Researcher: The target is a DUF1993 domain-containing protein from unclassified Candidatus Gracilibacteria.

Target sequence: MFYEYAINLPLNRLNAFYDLLEKIKKEQKQKNISDKELMEMKLIDDMFDFSTQIRFSIDKAVAPAELLTGKTSPKTTNKYETIDEYQAEIKEIIKFLEELKEEDFINKNAEYSSLYFEQGKKLVGKNIFYFFLPNMFFHMTTAYDIVRHFGFDVGKADFLGRATFDLFE

Starting minibinder sequence: GYRELSEEEKAEVLRRILDFAKEKGTVNADELAAMVMKMGLSEKDARQAIIEAIHANVDKGLIPASIQRLV

In silico complex, binder last:
Amino acid sequence: MFYEYAINLPLNRLNAFYDLLEKIKKEQKQKNISDKELMEMKLIDDMFDFSTQIRFSIDKAVAPAELLTGKTSPKTTNKYETIDEYQAEIKEIIKFLEELKEEDFINKNAEYSSLYFEQGKKLVGKNIFYFFLPNMFFHMTTAYDIVRHFGFDVGKADFLGRATFDLFE
Amino acid sequence: GYRELSEEEKAEVLRRILDFAKEKGTVNADELAAMVMKMGLSEKDARQAIIEAIHANVDKGLIPASIQRLV
């Protein structure tokens, strides 16, 4: 189902990610860590820094909806220097996704090819989720793991988020 | 394995990536790889070189969104 995996799941994750970033920002202030120090944190030298992990998290979350609807989200290409800037964009992306309807998924055979693929190979339609959803989780988890590694008081419940727990009866 | 590129070759790969993004509105991974292969690289080496150029420069804010989407 395109709507479930292009809208509902990404919205759940982006809302949870927004709240996680809010807690990280509170911890940043308590620890007297500058925005530059936070944004440049890395788990390992050859992996993306914290800011880039957030950037890719947002981009991979919205990409299936963009491809399958043909609509362009309001996201920017900028690498931001603060959590506030990323949270502002996440709010705009959430609004973009919330305004989409099941009828908007007109590009049912949208194609995607990555630099990780062999020449001439592509994912089509629902199969693009196998690239974008794991990629979204990878970057969101890596962002979480970076700050966890550096002693921030965040846990798995923070990652899963109130957006998941609000689904309980 | 992958061919080890000189610093001059790495700079040329990045230049080609950025020029390609300026010339194209939508960037296709196969077309970008083919363009970099013109440096005398195999398909595998060209794709790896592009990935490495992205990884080395994305934290600096130098990689356009159309290119970032390819990884």
């Amino acid at each position: 189902m395109f709507y479930e995996y292009a809208i509902n799941l990404p919205l759940n994750r982006l809302n949870a990610f927004y709240d996680l970033l809010e807690k990280i920002k509170k911890e940043q202030k308590q620890k007297n860590i500058s925005d530059k120090e936070l944004m440049e944190m890395k788990l390992i030298d050859d992996m993306f820094d914290f800011s880039t992990q957030i950037r890719f998290s947002i981009d991979k979350a919205v990409a299936p909806a963009e491809l399958l609807t043909g609509k362009t989200s309001p996201k920017t290409t900028n690498k931001y220097e603060t959590i506030d800037e990323y949270q502002a964009e996440i709010k705009e992306i959430i609004k973009f996704l919330e305004e989409l309807k099941e009828e908007d998924f007109i590009n049912k055979n949208a194609e995607y090819s990555s630099l990780y693929f062999e020449q001439g190979k592509k994912l089509v339609g629902k199969n693009i989720f196998y690239f974008f959803l794991p990629n979204m989780f990878f970057h969101m988890t890596t962002a979480y793991d970076i700050v966890r590694h550096f002693g921030f008081d965040v846990g798995k419940a923070d990652f899963l988020g109130r957006a998941t727990f609000d689904l309980f009866e | 394995g992958y061919r080890e590129l000189s610093e001059e070759e790495k700079a040329e790969v990045l230049r080609r990536i950025l020029d390609f993004a300026k010339e194209k509105g939508t960037v296709n991974a196969d077309e970008l790889a083919a363009m970099v292969m013109k440096m005398g690289l195999s398909e595998k080496d060209a794709r790896q070189a592009i990935i490495e150029a992205i990884h080395a420069n994305v934290d600096k804010g130098l990689i356009p969104a159309s290119i970032q989407r390819l990884v």

Modeller: Every structure and binding outcome we discuss is a computational prediction, not a measurement.

Researcher: The first variant combines R47T and R69K. In binder helix 3, R47 hydrogen-bonds to the target's Q119 and the backbone of S114, L115 and F117. In helix 4, R69 forms a salt bridge with target E66.

Modeller: The pair is predicted to weaken binding greatly, and no reliable pose emerges. Threonine may be too short to reach those backbone groups, but either replacement could be responsible. The starting design remains the template on which variants are built.

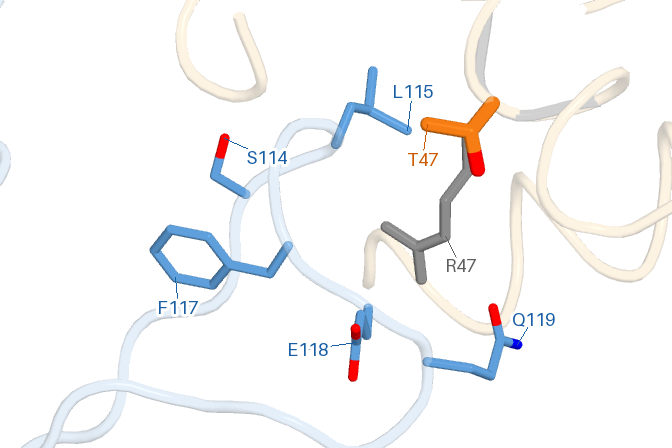
R47T overlaid on the earlier pose near S114, L115, F117 and Q119, with the old side chain gray, the new one orange and target residues blue. Here and below, any dashes link polar atoms that lie close in one sampled model; the text counts only contacts that most of the models share.

Researcher: What about A29Y? This helix 2 alanine rests against the target's S114 and L115.

Modeller: It is predicted to be strongly deleterious, leaving the binder's placement uncertain. A space that suits a methyl group probably cannot hold an aromatic ring.

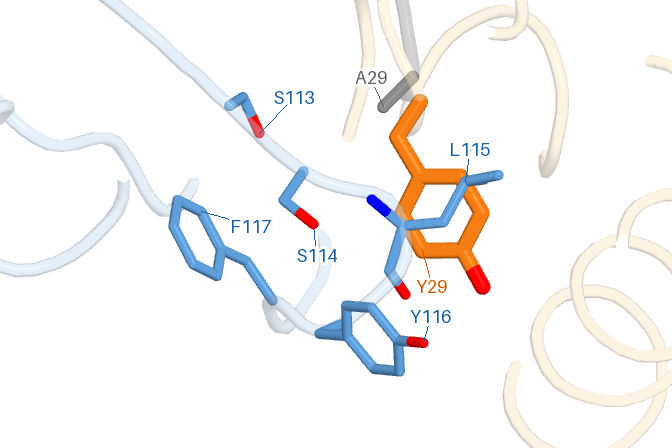
A29Y overlaid on the earlier pose, beside target residues S113 to F117.

Researcher: Next come R47L and V71N. R47 bonds to the target loop around F117, while the binder's terminal V71 nestles against target F56, L115 and Y116.

Modeller: Together they are predicted to destabilize the complex severely, with no dependable binding mode. Leucine's side chain cannot hydrogen-bond, and asparagine brings a polar amide to a hydrophobic patch. Either could be costly.

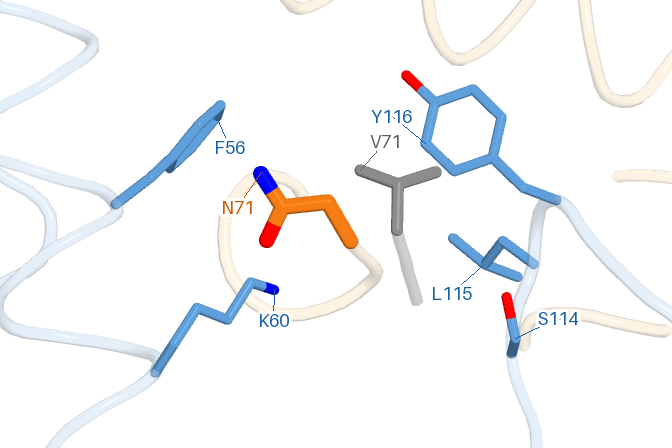
V71N with target F56, K60, S114, L115 and Y116.

Researcher: And D30E? D30, in binder helix 2, lies against target Q119 and hydrogen-bonds to it and to the G120 backbone.

Modeller: This variant is predicted to bind more weakly. E30 keeps the G120 bond but loses the one to Q119, and binder E43 and R47 also lose bonds to that loop. The extra methylene seems to disturb a close fit.

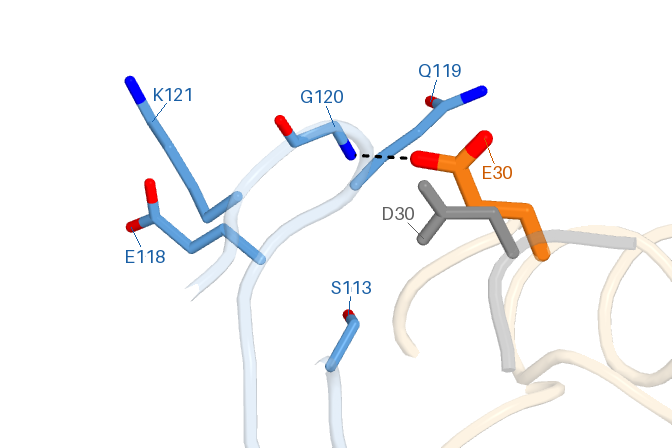
D30E with target S113 and E118 to K121.

Researcher: R69E reverses a charge. Binder R69 pairs with target E66, sits near the like-charged K75, and hydrogen-bonds to Y112 through its backbone.

Modeller: The replacement is predicted to be neutral. Glutamate forms a salt bridge with K75 instead and keeps the Y112 bond. With both charges nearby, one pairing apparently substitutes for the other. The template keeps arginine.

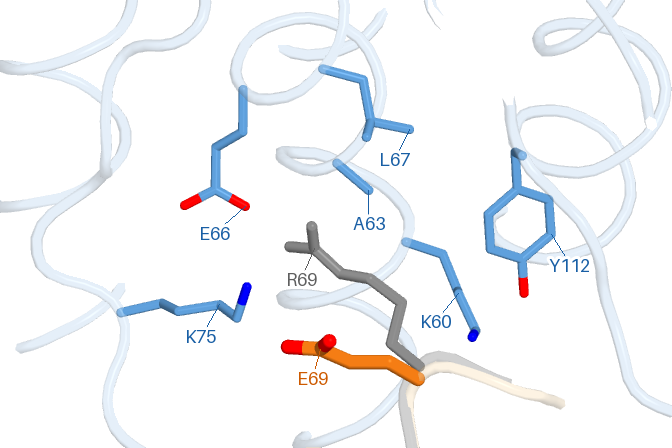
R69E with target residues including E66, K75 and Y112.

Researcher: How does A29T fare, where the binder's alanine meets target S114 and L115?

Modeller: It is predicted to weaken binding. Threonine adds a hydrogen bond to target S113, but binder D30 loses its bond to Q119, and R47 its bond to L115. As with tyrosine, added bulk is the likely problem, here nudging the neighbours out of place.

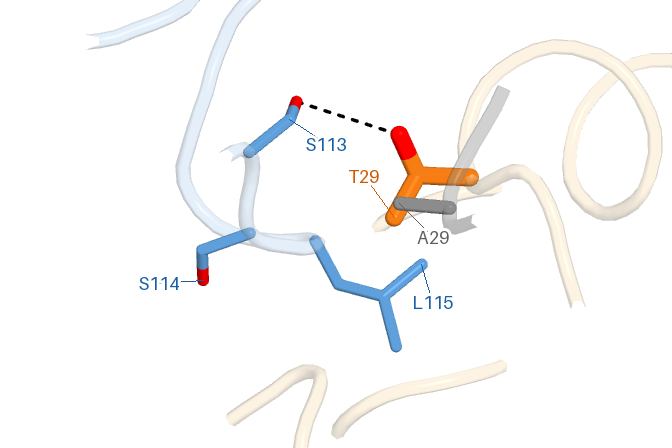
A29T with target S113, S114 and L115.

Researcher: Now D30E comes with L70K. D30 holds target Q119 and G120. L70, in binder helix 4, leans on target L115, and its backbone bonds to S114 and L115.

Modeller: The variant is predicted to bind far more weakly, without a trustworthy pose. D30E alone costs less, which suggests that a charge in place of the leucine adds to the damage, though L70K is not tested separately.

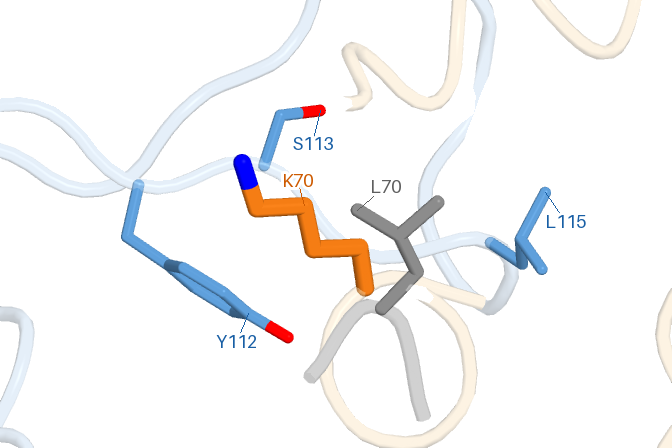
L70K overlaid on the earlier pose, with target Y112, S113 and L115.

Researcher: What does A65R do? This alanine in binder helix 4 touches only target T77.

Modeller: It is predicted to strengthen binding. Arginine forms salt bridges with the target's D59 and E89, bonds to the T77 backbone, and lies along R55, K75 and N78. Binder G61 also gains a backbone bond to N78. Reaching those acids apparently outweighs the like charge of R55. This becomes the template.

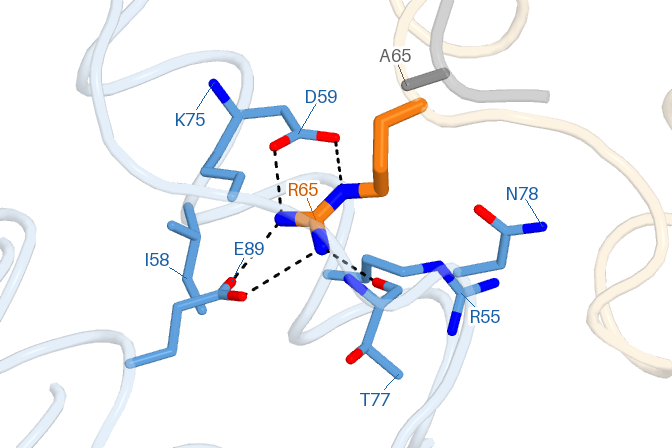
A65R with target residues including R55, D59, T77, N78 and E89.

Researcher: Then E43P and R47K, both in binder helix 3. E43 bonds to the target's Q119 backbone, and R47 to Q119 and the backbone of S114, L115 and F117.

Modeller: The combination is predicted to stabilize the complex, and both replacements are carried forward. P43 rests against Q119. K47 keeps the F117 and Q119 bonds and lies against L115 and Q119. Proline may stiffen the helix while lysine preserves a long donor, but hydrogen bonds are lost, so the contacts don't explain the gain or assign the credit.

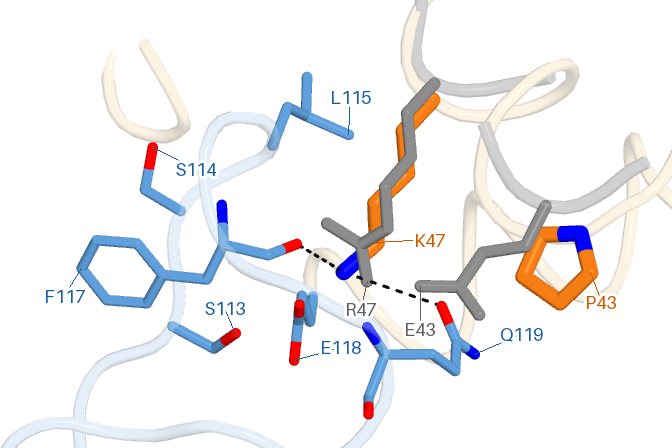
R47K and E43P with target residues including L115, F117 and Q119.

Researcher: What of K60D with G61Q? Binder K60 ends helix 3 and only grazes target K79. G61, in the following loop, bonds through its backbone to target N78.

Modeller: They are predicted to be highly deleterious, and no convincing complex forms. The turn may need glycine's flexibility, although the charge reversal could matter too.

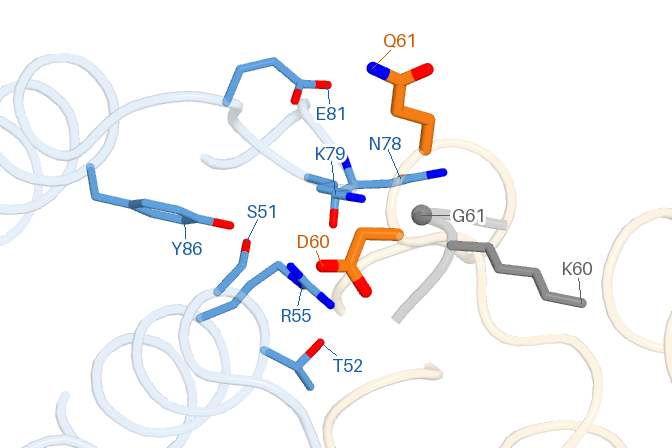
G61Q and K60D overlaid on the earlier pose, with target residues including R55, N78 and K79.

Researcher: Another variant has R65K and Q68M in binder helix 4. R65 reaches the target's D59 and E89. Q68 hydrogen-bonds to target R55 and touches F56.

Modeller: This one is predicted to bind much more weakly. Lysine settles against target K75 and T77 and makes neither salt bridge. Methionine keeps touching R55 and F56 but loses the R55 bond. Positive charge alone may not suffice at 65, though the two effects cannot be separated.

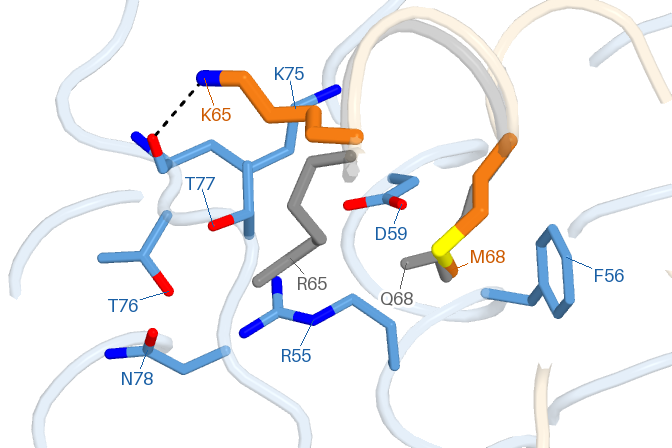
R65K and Q68M with target residues including R55, F56, D59, K75 and T77.

Researcher: R65A restores the original alanine, in place of the arginine that pairs with target D59 and E89. What happens?

Modeller: The reversal is predicted to destabilize the complex sharply. Alanine has no persistent target contact. Binder V58 and Q68 lose their bonds to target R55, and G61 its bond to N78. The arginine therefore seems to hold its neighbours in position as well.

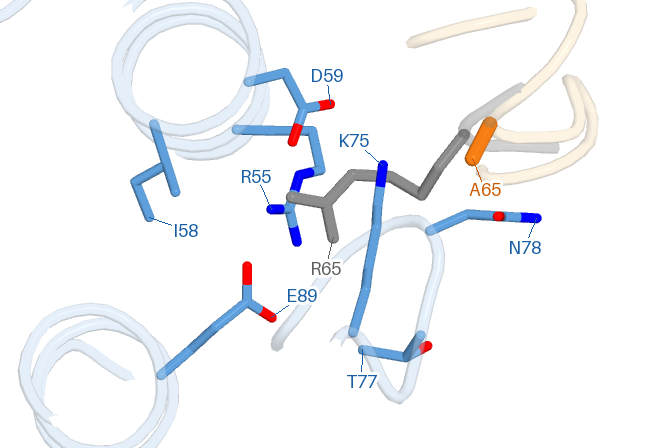
R65A with target residues including R55, D59, N78 and E89.

Researcher: Consider A29E with D30N. Binder A29 fits against target S113 to L115, and D30 bonds to Q119 and G120.

Modeller: The pair is predicted to weaken binding substantially. E29 bonds to S113, but N30 merely brushes Q119 and G120. This resembles A29T, where a larger side chain also gains the S113 bond while position 30 loses its hold, but the asparagine may share the blame.

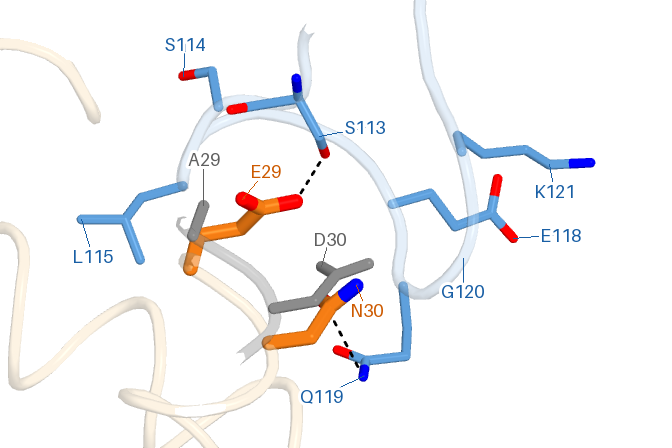
A29E and D30N with target residues including S113, L115, Q119 and G120.

Researcher: And I51Y with R65E? I51, in binder helix 3, contacts target L115 and Y116, while R65 bridges to the target's D59 and E89.

Modeller: The outcome is predicted to be very deleterious. Tyrosine keeps Y116 but loses L115. E65 pairs with target K75 instead of the acids, and the neighbouring bonds to R55 and N78 vanish, as with alanine. Losing arginine could account for much of this, so tyrosine's share is unclear.

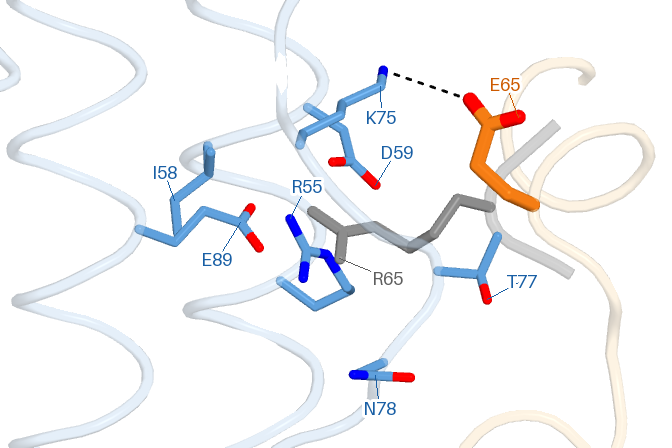
R65E with target residues including R55, D59, K75 and E89.

Researcher: L62F changes a binder loop residue that makes only glancing contact with target N78.

Modeller: It is predicted to bind far more weakly. Phenylalanine finds no lasting target contact. Binder V58 loses touch with target T52 and R55, and binder D59 loses its salt bridge to K42, although R65 gains one to E66. The ring may shift the loop and so disturb the adjacent helices.

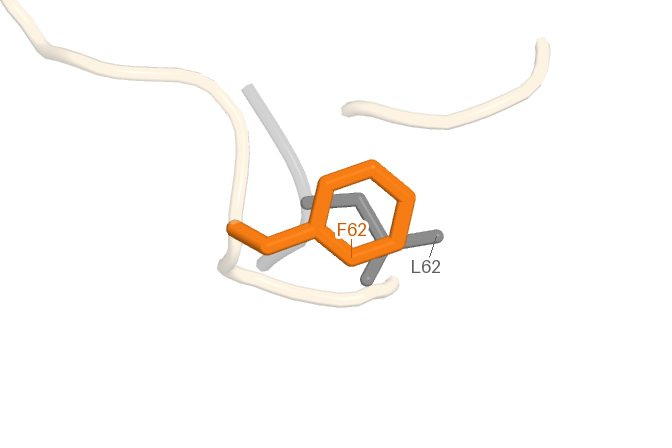
L62F with the old binder overlaid on the new pose and no target residue close enough to draw.

Researcher: What about H55D? The histidine, in binder helix 3, sits against target F48.

Modeller: It is predicted to bind more tightly, and becomes the template. Aspartate itself hardly reaches F48. Elsewhere, binder R69 gains contact with target A63 and a salt bridge to target D59, which R65 gives up. A smaller residue may let the binder settle differently, but the local contacts don't explain the improvement.

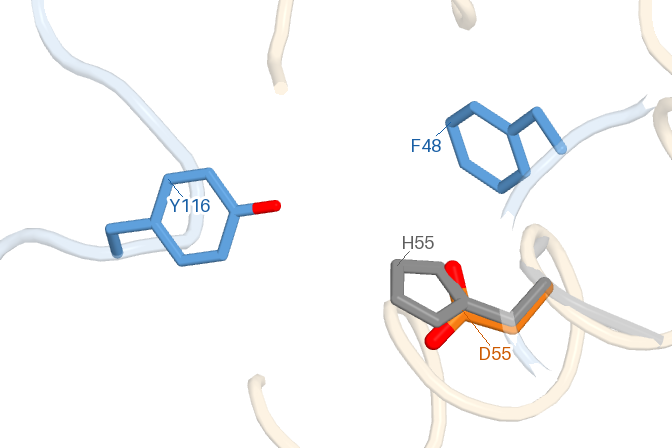
H55D with target F48 and Y116.

Researcher: Then K47F. The binder's lysine lies against target L115 and bonds to Q119 and the F117 backbone.

Modeller: Phenylalanine is predicted to weaken binding, so lysine stays. The ring touches L115, F117, E118 and Q119 but makes no hydrogen bonds, and binder D30 loses its bond to Q119. Nonpolar contact apparently cannot replace a donor here, consistent with the threonine and leucine variants.

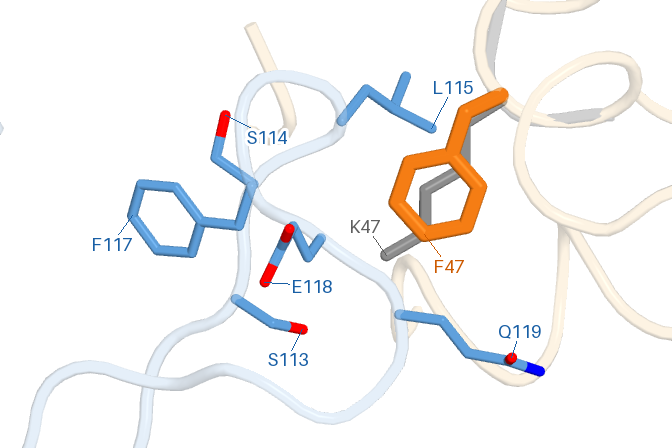
K47F with target residues including L115, F117, E118 and Q119.

Researcher: Which design is best overall?

Modeller: The one carrying E43P, R47K, H55D and A65R. It is predicted to bind much more tightly than the starting design, with a confidently modelled interface.

Final sequence: GYRELSEEEKAEVLRRILDFAKEKGTVNADELAAMVMKMGLSPKDAKQAIIEAIDANVDKGLIPRSIQRLV

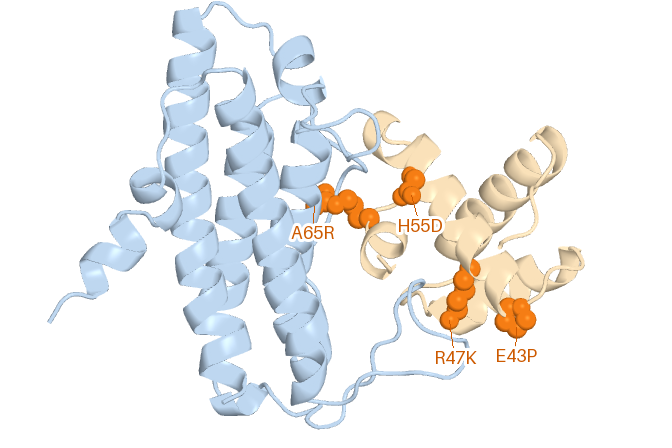
The final complex, with the target pale blue, the binder pale orange and the side chains that differ from the start as orange spheres.

Researcher: So what does this target want from a binder?

Modeller: Along the target loop from S113 to G120, the predictions favor a small alanine at binder position 29, aspartate at 30, and a long hydrogen-bond donor at 47, best as lysine together with P43. The hydrophobic binder residues I50, I51, V58, L70 and V71 cover target F48, F56, L115 and Y116, though the evidence for keeping them comes only from their contacts and from paired replacements.

At binder position 65 they favor arginine, which reaches target E89 and appears to support the bonds from binder V58, G61 and Q68 to target R55 and N78. Binder D59 adds a salt bridge to target K42. Aspartate is preferred to histidine at 55. Position 69 accepts either charge in the starting design, though its arginine pairs with target D59 and E66 in the final one.

The predictions argue against bulk at binder position 29, a longer acid at 30, nonpolar side chains at 47, losing R65, and remodelling the turn from 60 to 62, even where it scarcely meets the target.